User: Which surface of the target does this binder cover? The target is an Smr domain-containing protein from Gammaproteobacteria, and the binder is a 64-residue minibinder.

Target: MPLLNEDGPTRYARDDVSTYEVKRLRRGVYVPDVFLDMHGMTQQEAKRELGAMIAYCIKNEISCACVQHGIGKHILKQKAPLWLAQHPDVMAFHQAPLEFGGDGALLVLLSIPEK

Starting binder: DFFKEMKELIEKVLKILKKRKNTKGIEKIIKVAEKFKKKINNGEYERYFRSFFKFLKKLYKKLQ

The predicted pose of the binder on its target:
């Protein structure tokens, strides 16, 4: 289960992923190549668009994306982490660094097959 | 049109950021913007450019 706004920033690592990767996300070591703005979306739209974004990233060998949920309603801020944590290709995520939206966004690290 | 506006905005933002590239945060934003600029010039990545454009517009306002 991801840590969802109980104490401090939203964060998650898949069971086989080192928590060190979460620290790298926090520090901004991973630079996002895709931005998804969920502002104004319904929950159903946001869930669908998150899945589509992940598929797009995998297809295009993009390992880091920025997901922006920056509305003050809390619903997408609460729900997006749960949906991301259920997706098998999501390795980790953390509240974005300030330069990429901070409390209003997540940086997401994705599994990209290597050759 | 949208791509012309985005290209112009990216150029304006990059010009300002390169004068201020004294922090790691600014360097990261420069890297992202350069990647998007290259992709726009190559006709790539239409699907998520609107979200990035919104991010750049907010950033440009802060830099003013």
């Amino acid at each position: 289960m991801p840590l969802l706004n109980e104490d401090g920033p939203t964060r998650y690592a898949r069971d086989d992923v080192s928590t060190y990767e979460v620290k790298r996300l926090r520090r901004g070591v991973y630079v996002p190549d895709v931005f998804l703005d969920m502002h104004g979306m319904t929950q159903q739209e946001a869930k669908r668009e998150l899945g589509a974004m992940i598929a797009y990233c995998i297809k295009n060998e993009i390992s880091c994306a920025c997901v922006q949920h920056g509305i003050g309603k809390h619903i997408l801020k609460q729900k997006a982490p749960l949906w991301l944590a259920q997706h098998p290709d999501v390795m980790a995520f953390h509240q974005a660094p300030l330069e990429f939206g901070g409390d209003g966004a997540l940086l997401v690290l994705l599994s990209i097959p290597e050759k | 049109d949208f791509f012309k506006e985005m290209k112009e905005l990216i150029e304006k933002v990059l010009k300002i950021l390169k004068k201020r590239k004294n922090t790691k945060g600014i360097e990261k934003i420069i890297k992202v913007a350069e990647k998007f600029k290259k992709k726009i010039n190559n006709g790539e990545y239409e699907r998520y450019f609107r979200s990035f454009f919104k991010f750049l517009k907010k950033l440009y306002k802060k830099l003013q």

Expert: It covers the target strand from Val34 to Asp37, a helix bearing Met53 and Tyr56, and loops around Gly28, Asp33, Glu99 and Phe100. The binder meets this mix of hydrophobic and acidic side chains with helices 2 and 3. All structures and binding outcomes here come from computed models of the complex, not from measurements. Each variant is built on and compared with the reference, meaning the best design so far.

User: What happens with K28Q, Y48L and F55Y together?

Expert: Binder Lys28 hydrogen-bonds to the target backbone at Arg27 and Gly28. In helix 3, Tyr48 lies between the target's strand and helix, and Phe55 touches target Phe35 and Phe100. Computed binding goes down sharply. The variant has no reliable placement on the target, so its contacts cannot explain the loss, and no single mutation can be blamed.

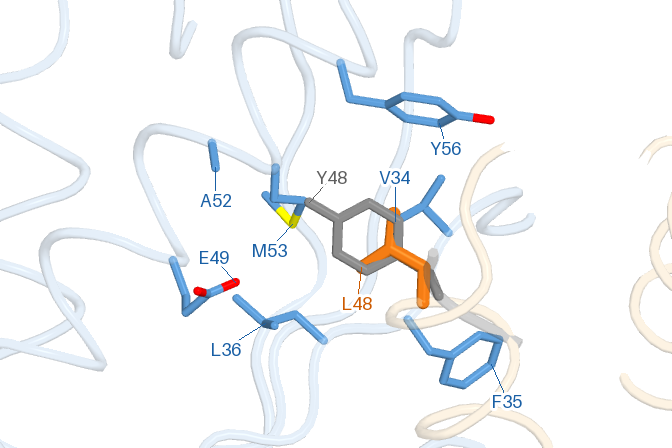
Y48L is shown near target Val34, Leu36, Met53 and Tyr56, with the old side chain gray, the new one orange and target residues blue. These views use one predicted model apiece and draw its polar contacts as dashes; some don't hold up in repeat predictions, and the text doesn't count them.

User: What about F36W, Y45M and F55H?

Expert: Binder Phe36, in helix 2, touches target Asp33 and Phe35, the binder's loop residue Tyr45 has no lasting contact, and its Phe55 meets target Phe35 and Phe100. The modelled interaction gets weaker, and the binding geometry is uncertain. Both variants so far replace Phe55, but neither isolates its effect.

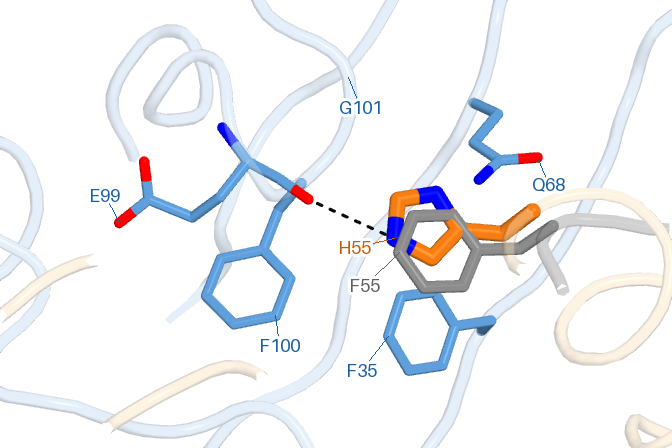
F55H is shown with target Phe35, Gln68, Glu99 and Phe100.

User: And Y48F alone?

Expert: Binder Tyr48 rests against target Val34, Phe35, Leu36, Met53 and Tyr56, and hydrogen-bonds to the Met53 backbone. This variant is predicted to bind more tightly and becomes the reference. Phe48 keeps those neighbours except Phe35 and gives up the hydrogen bond. Elsewhere, binder Val32 loses target Val31, and binder Lys54 loses its salt bridge to target Asp37. The largely hydrophobic patch may prefer a ring with no hydroxyl to bury.

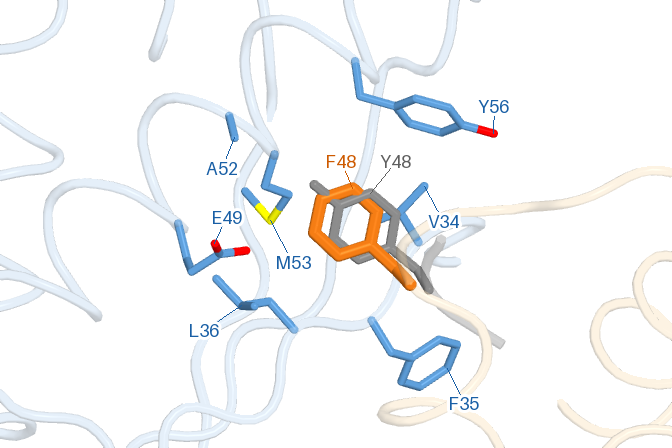
Y48F is shown among target Val34, Leu36, Met53 and Tyr56.

User: What does F36R do?

Expert: In the new reference, binder Phe36 leans on target Phe35. With arginine, the modelled interaction gets much weaker. No dependable arrangement emerges, though a charged side chain is plausibly a poor substitute for ring-to-ring packing.

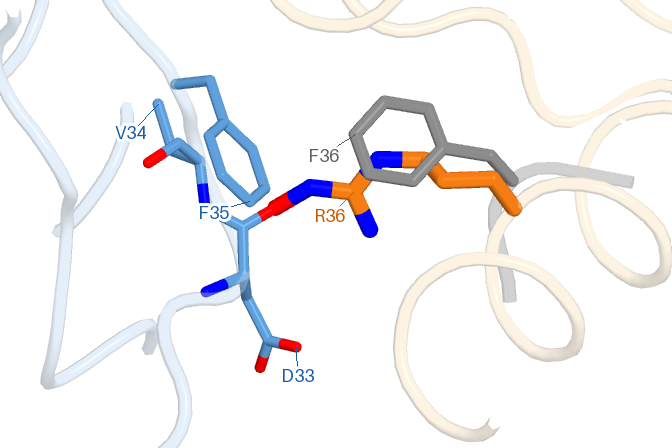
F36R is shown beside target Asp33, Val34 and Phe35.

User: And K35M, next door?

Expert: Binder Lys35 forms a salt bridge with target Asp33. Computed binding goes far down. The complex is too uncertain to read new contacts from, but methionine is similar in length and uncharged, which suggests that the charge matters.

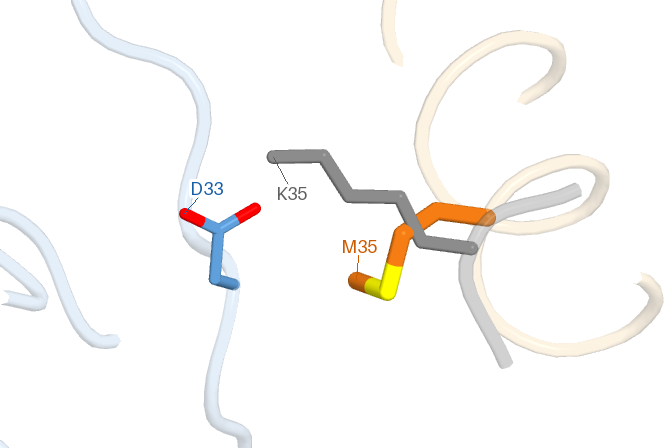
K35M is shown opposite target Asp33.

User: How does K58R fare?

Expert: Binder Lys58, in helix 3, only grazes target Asp37 and His39. The modelled interaction gets stronger, so K58R joins Y48F in the reference. Arg58 forms a salt bridge with Asp37 and lies against His39, hydrogen-bonding to it. Its longer reach and broad guanidinium group probably engage partners that lysine hardly reaches.

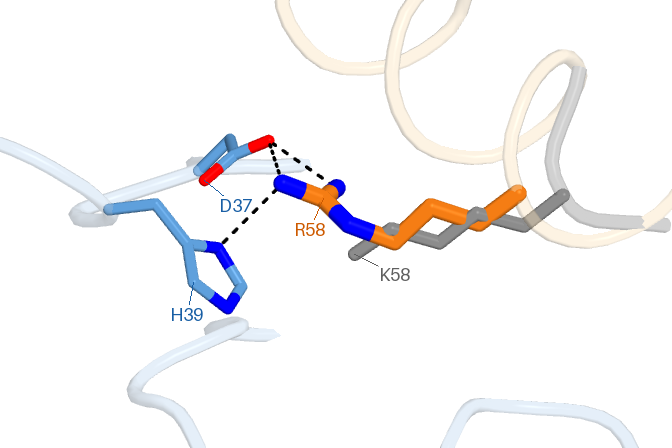
K58R is shown with target Asp37 and His39.

User: What about the same exchange in helix 2, K28R?

Expert: Binder Lys28 currently hydrogen-bonds to the backbone of target Gly28 and touches target Val31 and Phe100. Computed binding goes up, and K28R is carried forward. Arg28 retains those contacts and adds packing against Gly28, a hydrogen bond to the target's Arg27 backbone and a salt bridge with its Glu99. Binder Arg58 also gains a hydrogen bond to target Gln68. Arginine's ability to serve several acceptors at once is a likely reason.

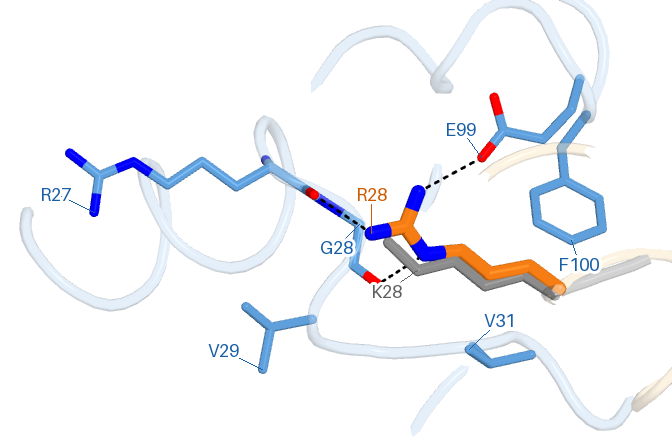
K28R is shown with target Arg27, Gly28, Val31, Glu99 and Phe100.

User: What if that position then takes R28V?

Expert: Binder Arg28 combines packing with backbone hydrogen bonds and a salt bridge. The variant is predicted to bind far more weakly. Val28 still touches target Gly28, Val31 and Phe100, but makes no polar links. Binder Phe55 picks up target Glu99, while binder Phe36 loses target Asp33. Packing alone seems insufficient at position 28.

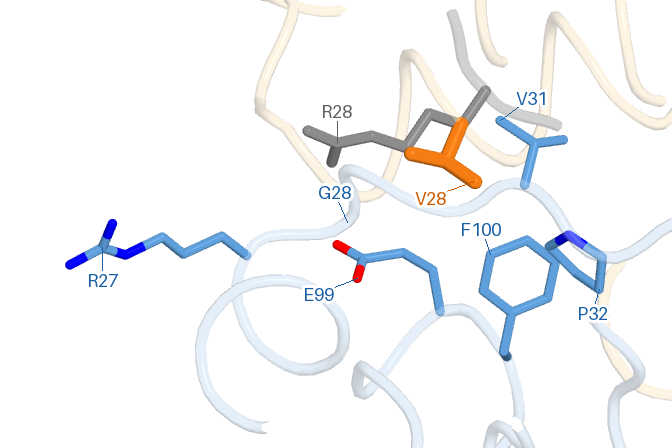
R28V is shown near target Gly28, Val31, Glu99 and Phe100.

User: Back in helix 3, what does R58M do?

Expert: Binder Arg58 now pairs with target Asp37 and hydrogen-bonds to target Gln68. Computed binding goes down. Met58 finds no stable partner, suggesting that a long, flexible side chain is of little use here without charge or hydrogen-bond donors.

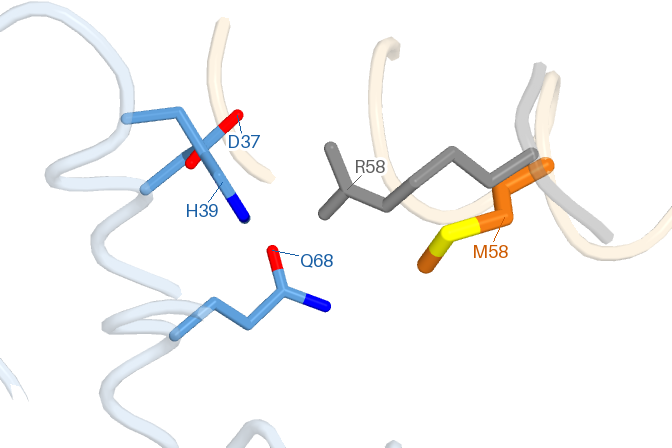
R58M is shown with target Asp37, His39 and Gln68.

User: And reversing the charge with R58E?

Expert: The mutation replaces the same arginine, linked to target Asp37 and Gln68. The modelled interaction gets far weaker. Glu58 makes no consistent contact and may be repelled by Asp37. Binder Lys54 regains its salt bridge to Asp37, and binder Val32 again touches target Val31, without making up the loss.

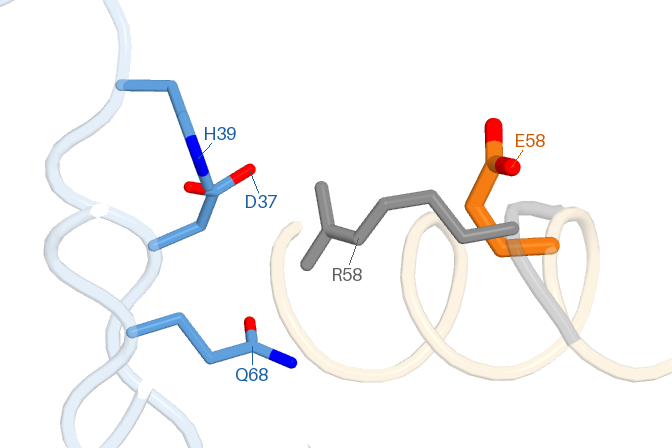
R58E is shown near target Asp37, His39 and Gln68.

User: How about R58L?

Expert: Here a branched hydrophobic residue replaces the arginine that engages target Asp37 and Gln68. Computed binding goes down steeply. Leu58 has no steady hold on the target, although binder Lys54 again pairs with Asp37. Taken together, the variants suggest that this polar site favors arginine's combination of charge, reach and hydrogen bonding.

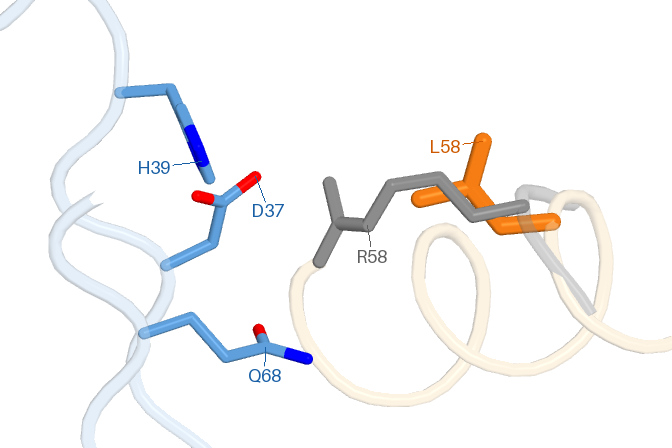
R58L is shown alongside target Asp37, His39 and Gln68.

User: What happens with R47P?

Expert: Binder Arg47, in the loop before helix 3, forms a salt bridge with target Glu49. Computed binding stays about the same, and the reference keeps arginine. Pro47 touches target Tyr56 instead. The new packing may offset the lost bridge, or that bridge may contribute little.

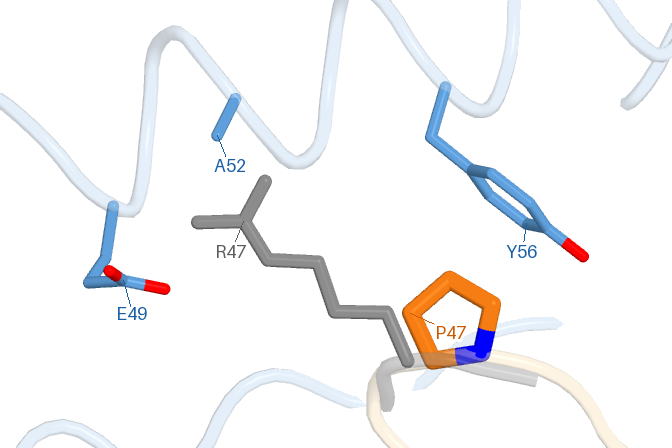
R47P is shown with target Glu49, Ala52 and Tyr56.

User: What does adding a side chain with G25Y do?

Expert: Binder Gly25, in helix 2, just brushes target Glu99. The variant is predicted to bind much more weakly. Tyr25 contacts target Gly28, Pro97, Glu99 and Phe100 and hydrogen-bonds to the Gly28 backbone, but the binder shifts. Its Arg28 loses target Arg27 and Gly28 and gains a salt bridge with target Asp33, while its Arg58 gains a hydrogen bond to target His39. The bulky ring probably displaces interactions worth more than those it adds.

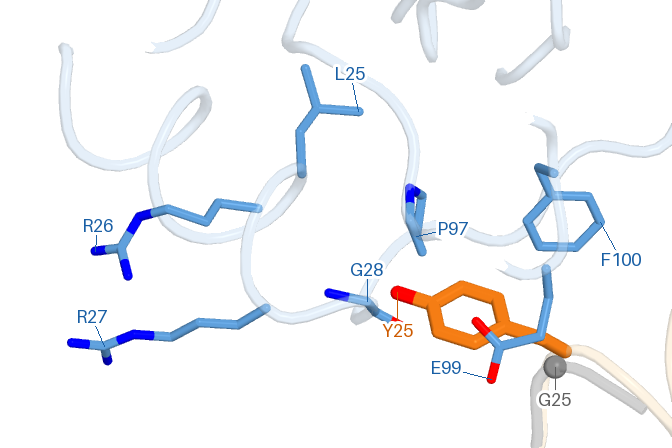
G25Y is shown near target Gly28, Pro97, Glu99 and Phe100, with the old binder laid onto the new pose.

User: And F52M?

Expert: Binder Phe52, in helix 3, sits against target Phe35. The modelled interaction gets weaker. Met52 still reaches Phe35, but binder Phe36 loses contact with target Asp33 and Phe35. The ring at position 52 may therefore support its neighbour as well as touching the target.

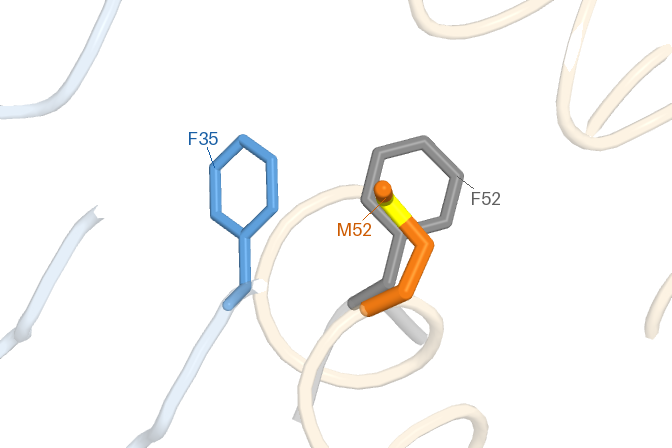
F52M is shown beside target Phe35.

User: What about F36L?

Expert: Binder Phe36 touches target Asp33 and Phe35 in this reference. With leucine, computed binding goes down. Leu36 makes no persistent contact, so being hydrophobic is apparently not enough without the ring's reach and flat face.

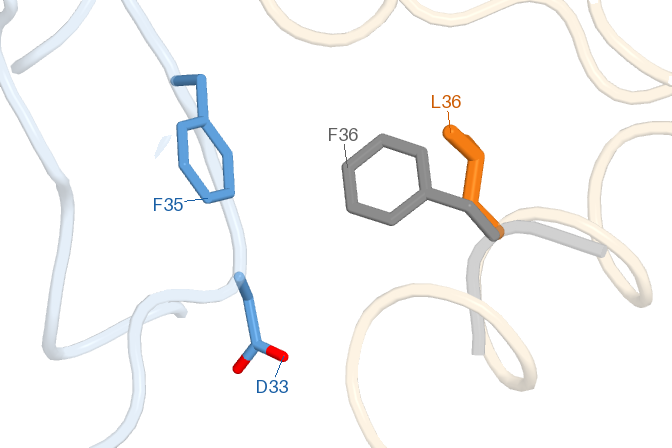
F36L is shown with target Asp33 and Phe35.

User: How does E46W turn out?

Expert: Glu46, in the binder's loop, lies against target Tyr56 and hydrogen-bonds to it. The variant is predicted to bind more weakly. Trp46 touches target Val34 and Tyr56 but lacks the hydrogen bond, and the added packing may not repay that loss or the cost of fitting a large ring.

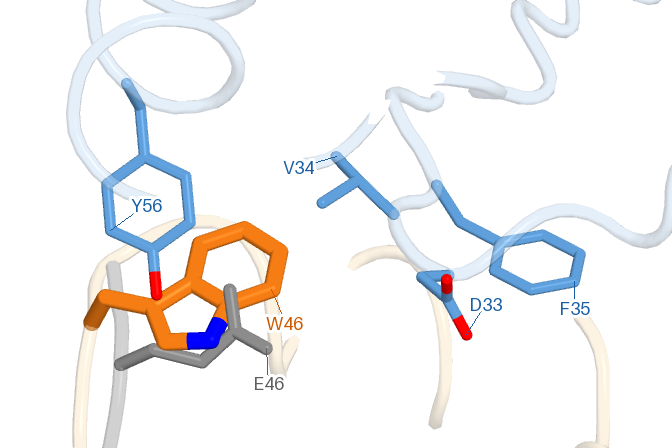
E46W is shown near target Val34 and Tyr56.

User: What about combining G25H, R28Q and F36R?

Expert: Binder Gly25 skims target Glu99, binder Arg28 links that glutamate with the target backbone, and binder Phe36 meets target Asp33 and Phe35. The modelled interaction gets much weaker. His25 contacts target Gly28, Pro97, Glu99 and Phe100. Gln28 touches target Val31 and hydrogen-bonds to the backbone of target Pro32, while Arg36 forms a salt bridge and a backbone hydrogen bond with target Asp33. Binder Val32 loses target Phe100. The new contacts apparently cannot replace the old ones, though each mutation's share is unknown.

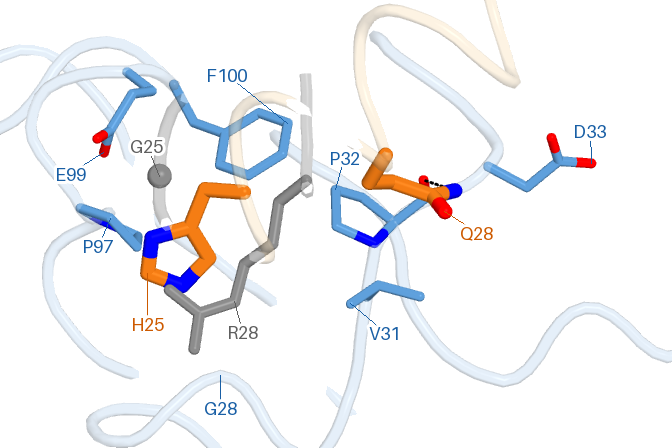
R28Q and G25H are shown with target Gly28, Val31, Pro32, Pro97, Glu99 and Phe100.

User: And K18R, I29L and K62R?

Expert: Binder Lys18, in helix 1, and Lys62, in helix 3, have no regular target contact, while Ile29, in helix 2, touches target Glu99 and Phe100. Computed binding goes up, and all three mutations enter the reference. Leu29 keeps the same partners, Arg18 still has none, and Arg62 only grazes target Leu98 and Glu99. These contacts do not explain the gain, and no one mutation can take the credit.

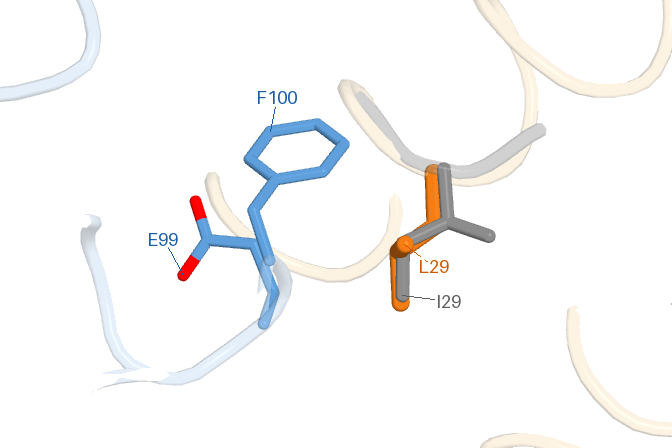
I29L is shown beside target Glu99 and Phe100.

User: Which design is best overall?

Expert: It is this latest reference, carrying K18R, K28R, I29L, Y48F, K58R and K62R. It is predicted to bind far more tightly than the starting binder, and its interface is modelled with confidence.

Final binder: DFFKEMKELIEKVLKILRKRKNTKGIERLIKVAEKFKKKINNGEYERFFRSFFKFLKRLYKRLQ

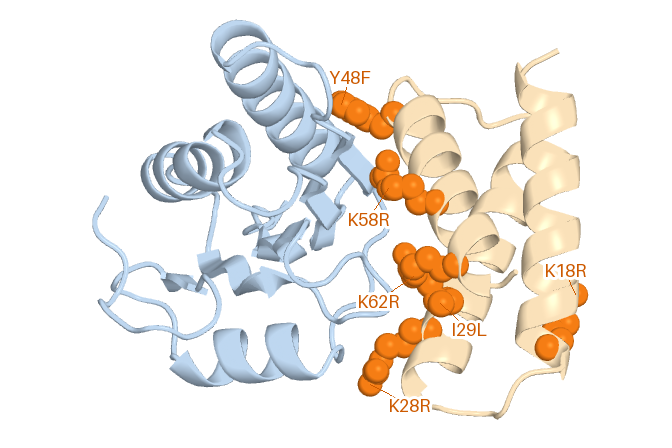
The whole final complex is shown with the target pale blue, the binder pale orange and side chains that differ from the start as orange spheres.

User: So what does this target want from a binder?

Expert: The predictions favor an aromatic centre flanked by positive charges. Binder phenylalanines at 36, 52 and 55 gather around target Phe35, although position 55 is never varied alone. At binder position 48, phenylalanine is favored over tyrosine against target Val34, Leu36, Met53 and Tyr56, while the binder's aliphatic Leu29 and Val32 cover target Phe100.

Around that centre, the models favor binder Arg28 for target Glu99 and the Arg27 and Gly28 backbone, binder Lys35 for target Asp33, and binder Arg58 for target Asp37 and Gln68. Not every salt bridge appears to count equally, since binder position 47 accepts proline with little computed change.

The predictions argue against removing the binder's positive charge at 28, 35 or 58, trading its rings at 36 or 52 for nonaromatic side chains, and putting bulky rings at 25 or 46. They favor added contacts that leave the existing backbone hydrogen bonds and aromatic packing in place.